Scientist: The surface this nanobody covers combines a helix with a nearby strand and its flanking loops, on a PIN domain protein from Bacteroidota.

The target is: MDKSYLLDTYALLCFLNGDEHLSSKARKAIADPQNRCFNSIASLWEIAVKIKIGKLGLQFDLQELSTHLAKNNIELLPIAFEHILETMDLEDQHRDPFDWIIIAQAKYEKLVIISKDGNFHKYQSIKLLW

The starting binder, numbered sequentially rather than by antibody convention, is: QLQLVESGGGLVQAGGSLRLSCTASGRTNGMGWFRQGPGKEREFVASINWNGDNIYYADSVKGRFTISRDNAKNTLYLQMNSLKSEDTAVYYCAKIGLVFYPNSPGDELGASVWGKGTRVTVSS

Folding the sequences together gives this model.
């Protein structure tokens, strides 16, 4: 059965580093060419913010991130107005606007979120993989 | 298996200089220096990618420390100038990934293979 996934920011960072913090289930899901994998533009924005404030560094230019994603068949998911509207219907379970956009996109686009974040379990209408 | 061996530590007077070296048993991409002071968590010091065109420094060492590498010798260097007592620590080299967390404690994202460390003591 083909599945469509949305990586959260932490999952994306683990994937880029190729380390053991990414679960074997998540790694297999991303590596399977039958699956469609997305990464939200919101995650790229969060990464850019963290670099700007000195909390995160990359050993490549941020503009090259799209090339790394494309090589691994990870499609960039832009934010549509419908995704923003979907955030308004979310329960106020935690206060992270980057997470809200990711959750809303997954609900609207019917994607399974690849995430370790315990806060995502608080939302009943999304499916998680880790 | 990749092995990292640090050297060059020692006792030095405040205001002095030391040069640390880290020899790797094989090719690495990104490398970094970390340190752990007495009673403190391990912290990021500096990093360099393979080409030497992406270099980062912790704010506490910027302008005083210089990271460099000699890829032909698989060796990473840290030139430490204008040393302060606050620089007293065990210094570690590590292999670092494409993504890392400057000034964050721990060994989570960003660092994977560690040397055993070399002690630097700065006396006043």
């Amino acid at each position: 059965m083909d599945k469509s996934y949305l990586l959260d920011t932490y999952a994306l960072l683990c994937f880029l580093n190729g380390d053991e913090h990414l679960s074997s289930k998540a790694r297999k899901a991303i590596a399977d060419p039958q699956n469609r994998c997305f990464n939200s533009i919101a995650s790229l924005w969060e990464i850019a913010v963290k670099i700007k404030i000195g909390k995160l560094g990359l050993q490549f230019d941020l503009q090259e991130l799209s090339t790394h994603l494309a090589k691994n068949n990870i499609e960039l998911l832009p934010i549509a107005f419908e995704h923003i509207l979907e955030t308004m219907d979310l329960e106020d379970q935690h206060r992270d606007p980057f997470d809200w956009i990711i959750i809303a996109q997954a609900k609207y686009e019917k994607l399974v979120i690849i995430s370790k974040d315990g806060n995502f379990h608080k939302y009943q209408s999304i499916k998680l993989l880790w | 298996q990749l092995q990292l061996v640090e050297s060059g530590g020692g006792l030095v007077q405040a205001g002095g200089s030391l040069r640390l070296s880290c020899t790797a048993s094989g090719r690495t991409n990104g490398m970094g220096w970390f340190r752990q002071g007495p009673g403190k968590e391990r912290e990021f010091v500096a990093s360099i990618n393979w080409n030497g065109d992406n270099i980062y420094y912790a704010d506490s060492v910027k302008g005083r420390f210089t990271i460099s590498r000699d890829n032909a010798k698989n060796t990473l260097y840290l030139q430490m100038n204008s040393l302060k007592s606050e620089d007293t620590a065990v210094y570690y080299c590590a292999k670092i990934g494409l993504v890392f967390y400057p000034n964050s404690p721990g060994d989570e994202l960003g660092a994977s293979v560690w040397g055993k460390g070399t002690r630097v003591t700065v006396s006043s």

Colleague: Binder L98 and F100 pair with the target's backbone at Q59 and G57, while binder V99 sits among leucines from the helix and strand. All structures and binding outcomes here are computed, not measured.

Scientist: The starting binder is our reference. Its G97 grazes target N17 and Q59, and its F100 lies along the strand. Does G97P/F100V tighten or loosen binding?

Colleague: It loosens it greatly, by prediction, and no reliable pose emerges. Proline may distort the loop, or valine may cover the strand poorly.

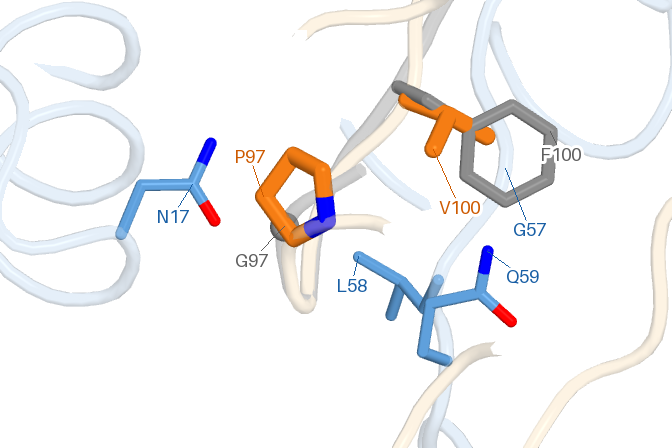
G97P/F100V near target N17 and G57–Q59, with old side chains gray, new ones orange and target residues blue. Throughout, dashed lines are the polar contacts of just the one model drawn; the text goes by what most predictions agree on, which may be fewer bonds.

Scientist: Binder V99 contacts target L13, L16, L56 and L58, and binder F100 covers target G57–Q59. What is the net effect of V99L/F100Y?

Colleague: A large predicted loss, with no dependable pose. These conservative mutations may upset a close fit, though either could be responsible.

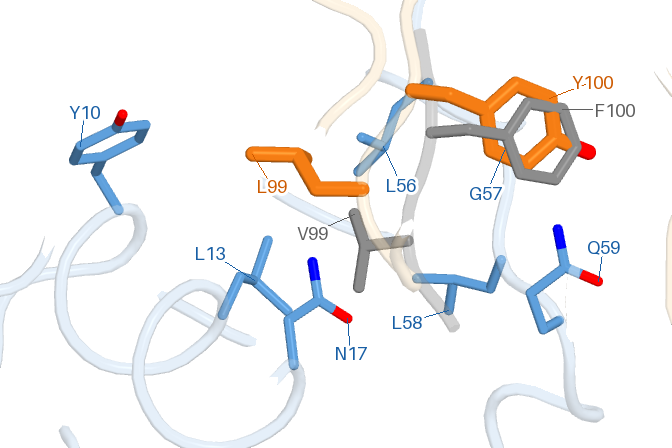
V99L/F100Y near target L13, N17 and L56–Q59.

Scientist: Binder P102 rests on target K55 and L56, while binder N103 makes no lasting contact. How does P102L/N103S fare?

Colleague: Better in the predictions, so it becomes the reference. Binder L102 spans target G54–G57 and bonds to the K55 backbone, perhaps because leucine has the backbone NH that proline lacks. Binder S103 only brushes target K55, and binder L109 leaves target Y10 and C14.

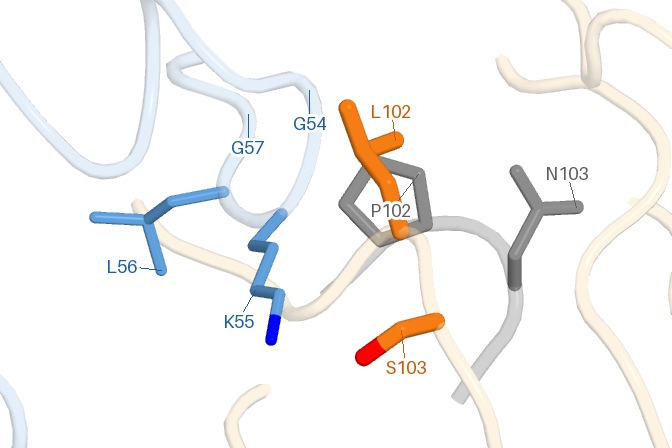
P102L/N103S beside target G54–G57.

Scientist: Binder I48 grazes target Q59, and binder L102 now covers target G54–G57. Is I48S/L102D neutral?

Colleague: No, it's predicted to be very detrimental, with no convincing pose. Aspartate may be costly to bury, and serine may weaken the nanobody's core.

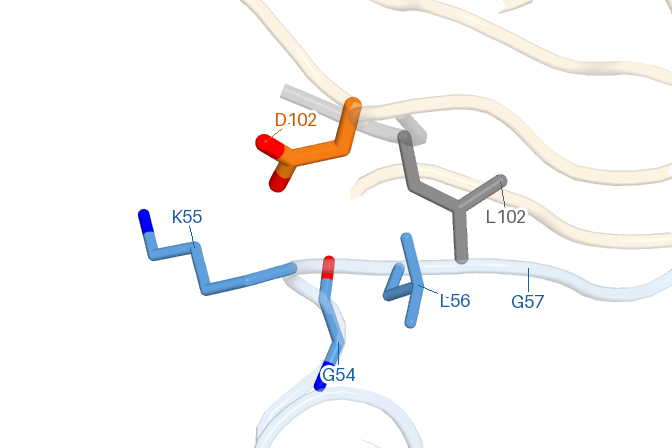
L102D beside target G54–G57.

Scientist: Binder Y56 lies against target G57 and L58, and binder V99 sits in the leucine patch. With Y56Q/V99F, is binding tightened or loosened?

Colleague: Tightened, by the look of the model, and this is the new reference. Binder F99 keeps the leucines and adds target F60, plausibly filling the patch better. Binder Q56 retains only the hydrogen bond to target L58's backbone. Binder L109 regains target Y10, and binder G110 bonds to target D19. Neither mutation can take sole credit.

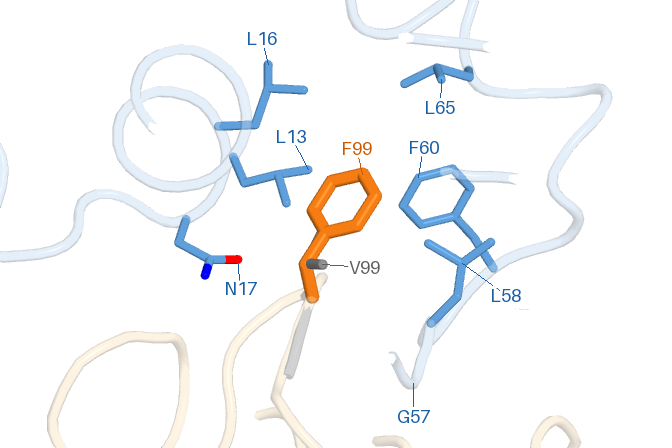
V99F among target L13, L16, L58 and F60.

Scientist: Binder I48 and S103 only skim the target, at Q59 and G54/K55 respectively. What is the net effect of I48Y/S103Y?

Colleague: A net loss in predicted binding. Both tyrosines remain marginal to the interface, so the contacts don't explain it.

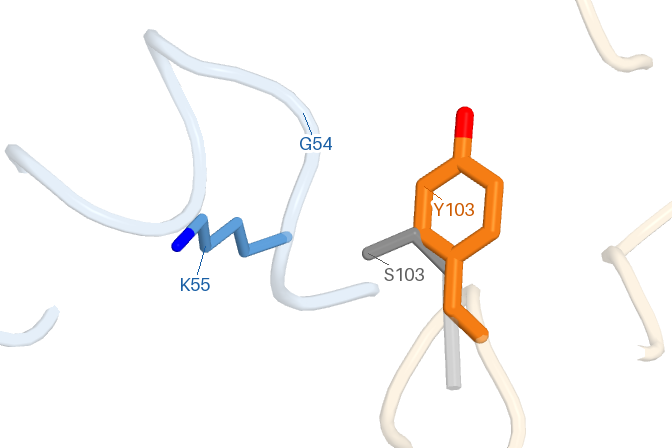
S103Y near target G54 and K55.

Scientist: Binder L102 covers target G54–G57, with binder S103 at the edge. How does L102W/S103D compare with the reference?

Colleague: Far worse, as computed, without a trustworthy pose. Tryptophan may be too bulky, or aspartate may unsettle the loop.

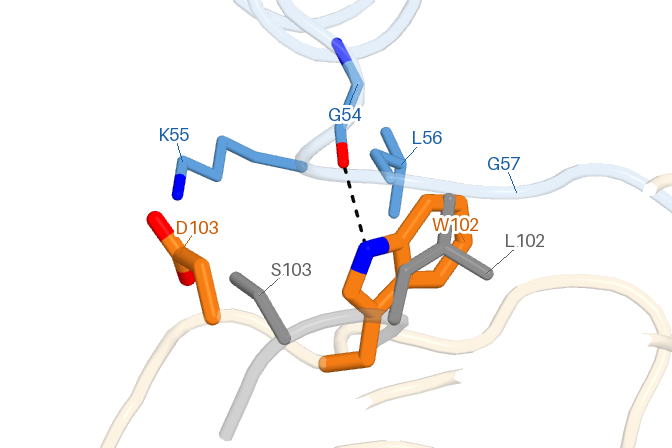
L102W/S103D beside target G54–G57.

Scientist: Binder Y101 leans on target L56, and binder G110's backbone bonds to target D19. Is Y101R/G110S neutral?

Colleague: No, it's modelled as detrimental. Binder R101 merely brushes target K55, and binder S110 has no stable contact. Losing both interactions probably outweighs binder E108's new contact with target Y10.

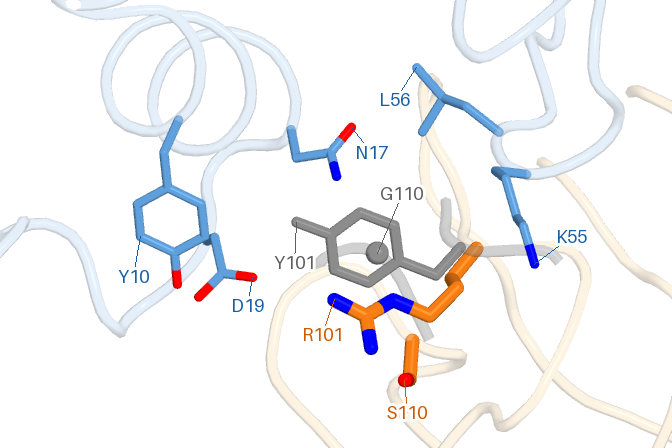
Y101R/G110S with target D19, K55 and L56.

Scientist: Binder N54 touches target Q59, and binder F99 meets the leucines and target F60. Does N54Q/F99Y tighten or loosen binding?

Colleague: The prediction is much looser binding. Yet binder Q54 gains a hydrogen bond to target D61, and binder Y99 gains one to target H68 while leaving L56. Burying a hydroxyl in this oily patch may cost more than those bonds repay.

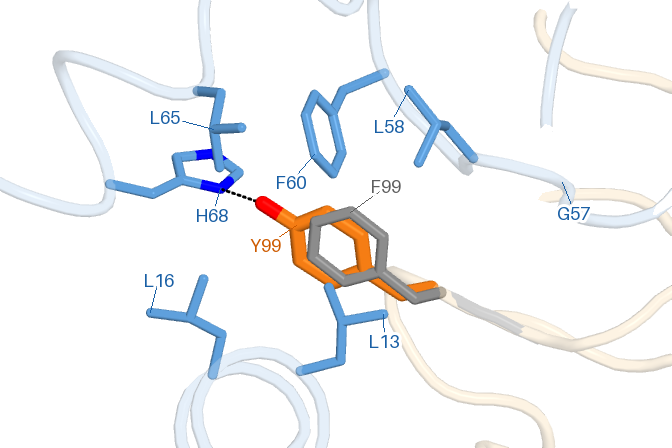
F99Y among target L13, L16, F60, L65 and H68.

Scientist: With binder F99 in that patch and F100 against target G57, what is the net effect of F99Y/F100W?

Colleague: A large computed loss. Binder Y99 contacts only target L13 and N17, and binder I96 and G97 lose backbone bonds to target Q59. Binder W100 spreads over target G54–G57, and new polar contacts reach target K50 and K55, but these apparently cannot replace a filled patch.

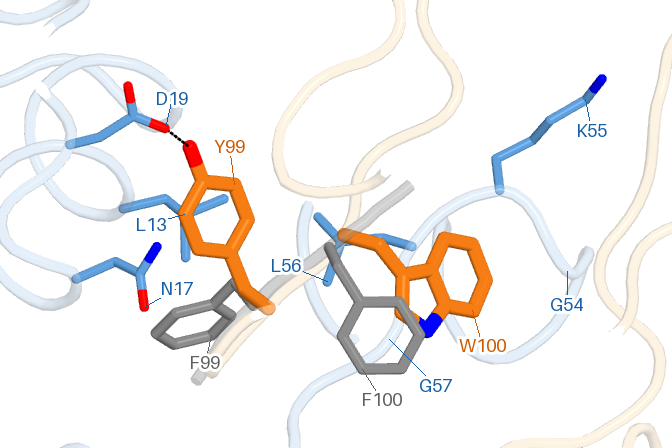
F99Y/F100W with target L13, N17 and G54–G57.

Scientist: Binder N54 rests on target Q59, while binder S104 has no regular partner. How does N54R/S104G fare?

Colleague: It's predicted to fare better and becomes the reference. Binder R54 lies along target Q59–D61 and forms a salt bridge with D61, although binder I96 stops packing against target Q59. Charge pairing is a plausible reason, but binder G104, still out of contact, might help the loop bend.

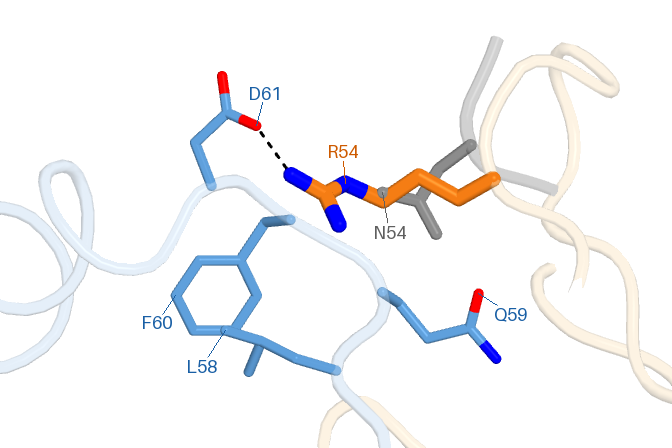
N54R beside target L58–D61.

Scientist: Binder L102 covers target G54–G57, and binder G110 bonds to target D19. Is L102T/G110Y a neutral change?

Colleague: No, it's expected to be detrimental. Binder T102 bonds to the target's G54 and K55 backbones but covers less surface. Binder Y110 loses target D19, and binder E108 loses its backbone bond to target Y10. Glycine may permit a loop shape that tyrosine resists.

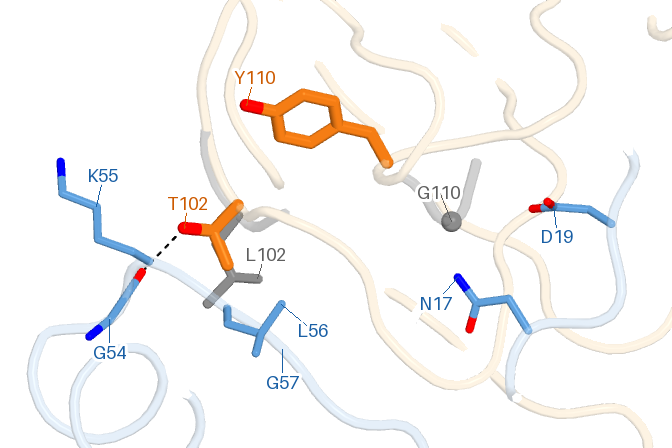
L102T/G110Y with target D19 and G54–G57.

Scientist: Binder R54 pairs with target D61, while binder L98 touches target F60 and bonds to N17 and Q59. With R54G/L98I, is binding tightened or loosened?

Colleague: Loosened, according to the model. Binder I98 keeps those contacts, but the glycine holds nothing, and binder F99 and F100 lose target F60 and L58 respectively. The missing salt bridge may matter, as may isoleucine's branching.

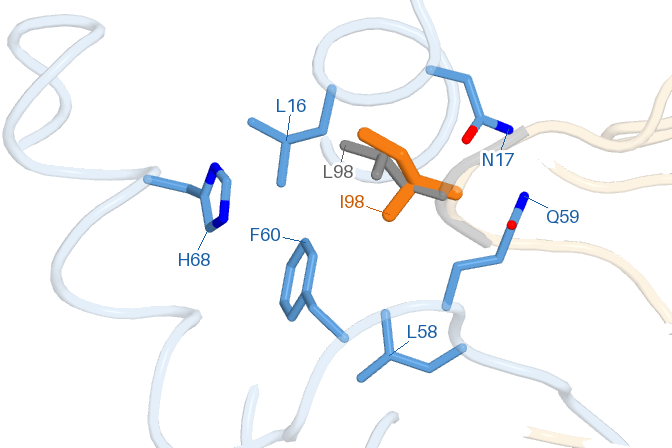
L98I near target N17, Q59 and F60.

Scientist: Binder L102 covers target G54–G57, and binder L109 rests on target Y10 and L13. What is the net effect of L102A/L109G?

Colleague: A large loss in modelled binding. Binder A102 holds only target K55, backbone bond included, and binder G109 just skims target D19 and H21. Removing both leucines probably sacrifices too much hydrophobic packing, despite contacts gained elsewhere.

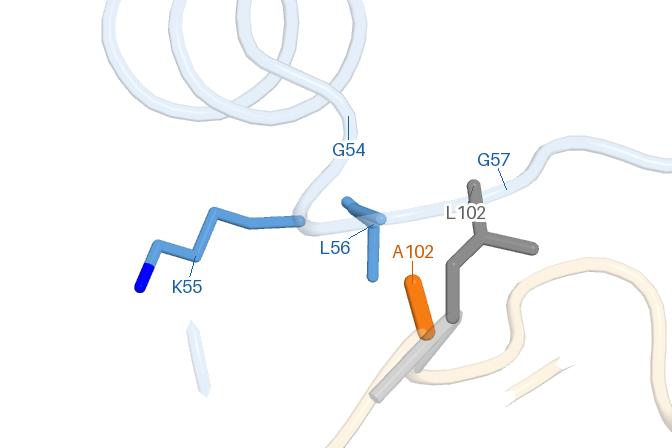
L102A beside target G54–G57.

Scientist: Binder G30 grazes target Q59, and binder E108's backbone bonds to target Y10. How does the G30S/E108D design fare?

Colleague: Far worse, by prediction. Binder S30 adds a hydrogen bond to target Q59 and binder D108 keeps the backbone bond, so the contacts leave this unexplained.

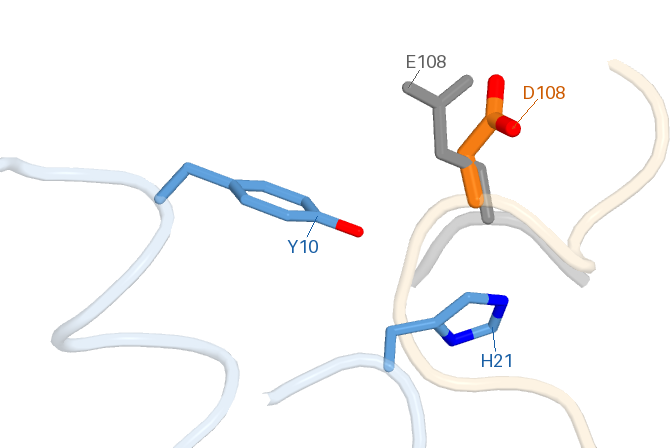
E108D near target Y10 and H21.

Scientist: Binder F99 occupies the hydrophobic patch, and binder E108 bonds to target Y10. Is F99H/E108H neutral?

Colleague: No, it's computed to be highly detrimental, with no credible pose. Histidine may be too polar for the patch, though the mutation at 108 could contribute.

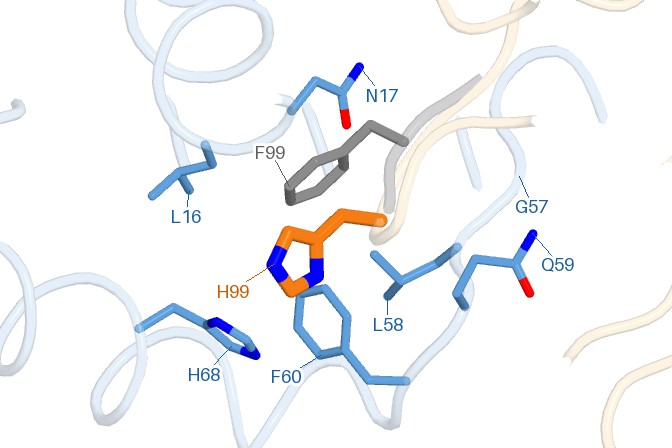
F99H laid onto the earlier design's pose, near target L16, N17, L58 and F60.

Scientist: Binder R54 pairs with target D61, and binder F99 contacts the leucines and target F60. Does R54H/F99V tighten or loosen binding?

Colleague: Seemingly neither, in the predictions, so the reference stays. Binder H54 still lies along target Q59–D61, hydrogen bonding to D61. Binder V99 keeps target L13, L58 and F60, while binder G110 loses target D19. A smaller hydrophobe appears adequate, at least in this pairing.

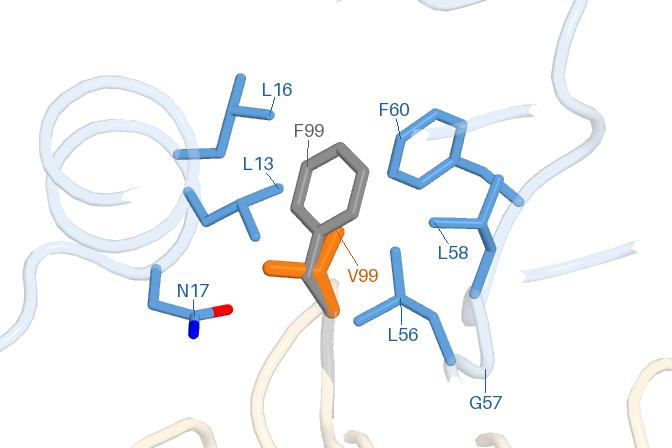
V99 from the F99V mutation, among target L13, L16, L56, L58 and F60.

Scientist: Which design is best overall?

Colleague: The one carrying N54R/Y56Q/V99F/P102L/N103S/S104G. It is predicted to bind far better than the start, with moderate confidence in its interface.

Its sequence is: QLQLVESGGGLVQAGGSLRLSCTASGRTNGMGWFRQGPGKEREFVASINWNGDRIQYADSVKGRFTISRDNAKNTLYLQMNSLKSEDTAVYYCAKIGLFFYLSGPGDELGASVWGKGTRVTVSS

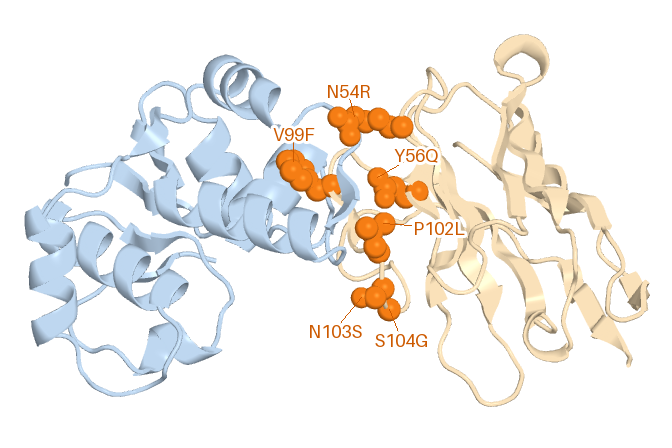
The final complex, with the target pale blue, the binder pale orange and side chains that differ from the start as orange spheres.

Scientist: What does this target want from a binder?

Colleague: The predictions favor a loop whose backbone, at binder 98, 100 and 102, pairs with target Q59, G57 and K55. Binder 99 suits a nonpolar side chain, phenylalanine or valine, in the leucine patch. Around it, they favor binder L98, F100, Y101, L102 and L109 for packing, glycine at 110, and arginine or perhaps histidine at binder 54 facing target D61.

Because the mutations come in pairs, individual preferences are inferences. Still, the predictions disfavor designs with tyrosine or histidine at binder 99, replacements for binder F100, or charged, small or very bulky residues at binder 102. Extra hydrogen bonds do not appear to make up for lost hydrophobic fit.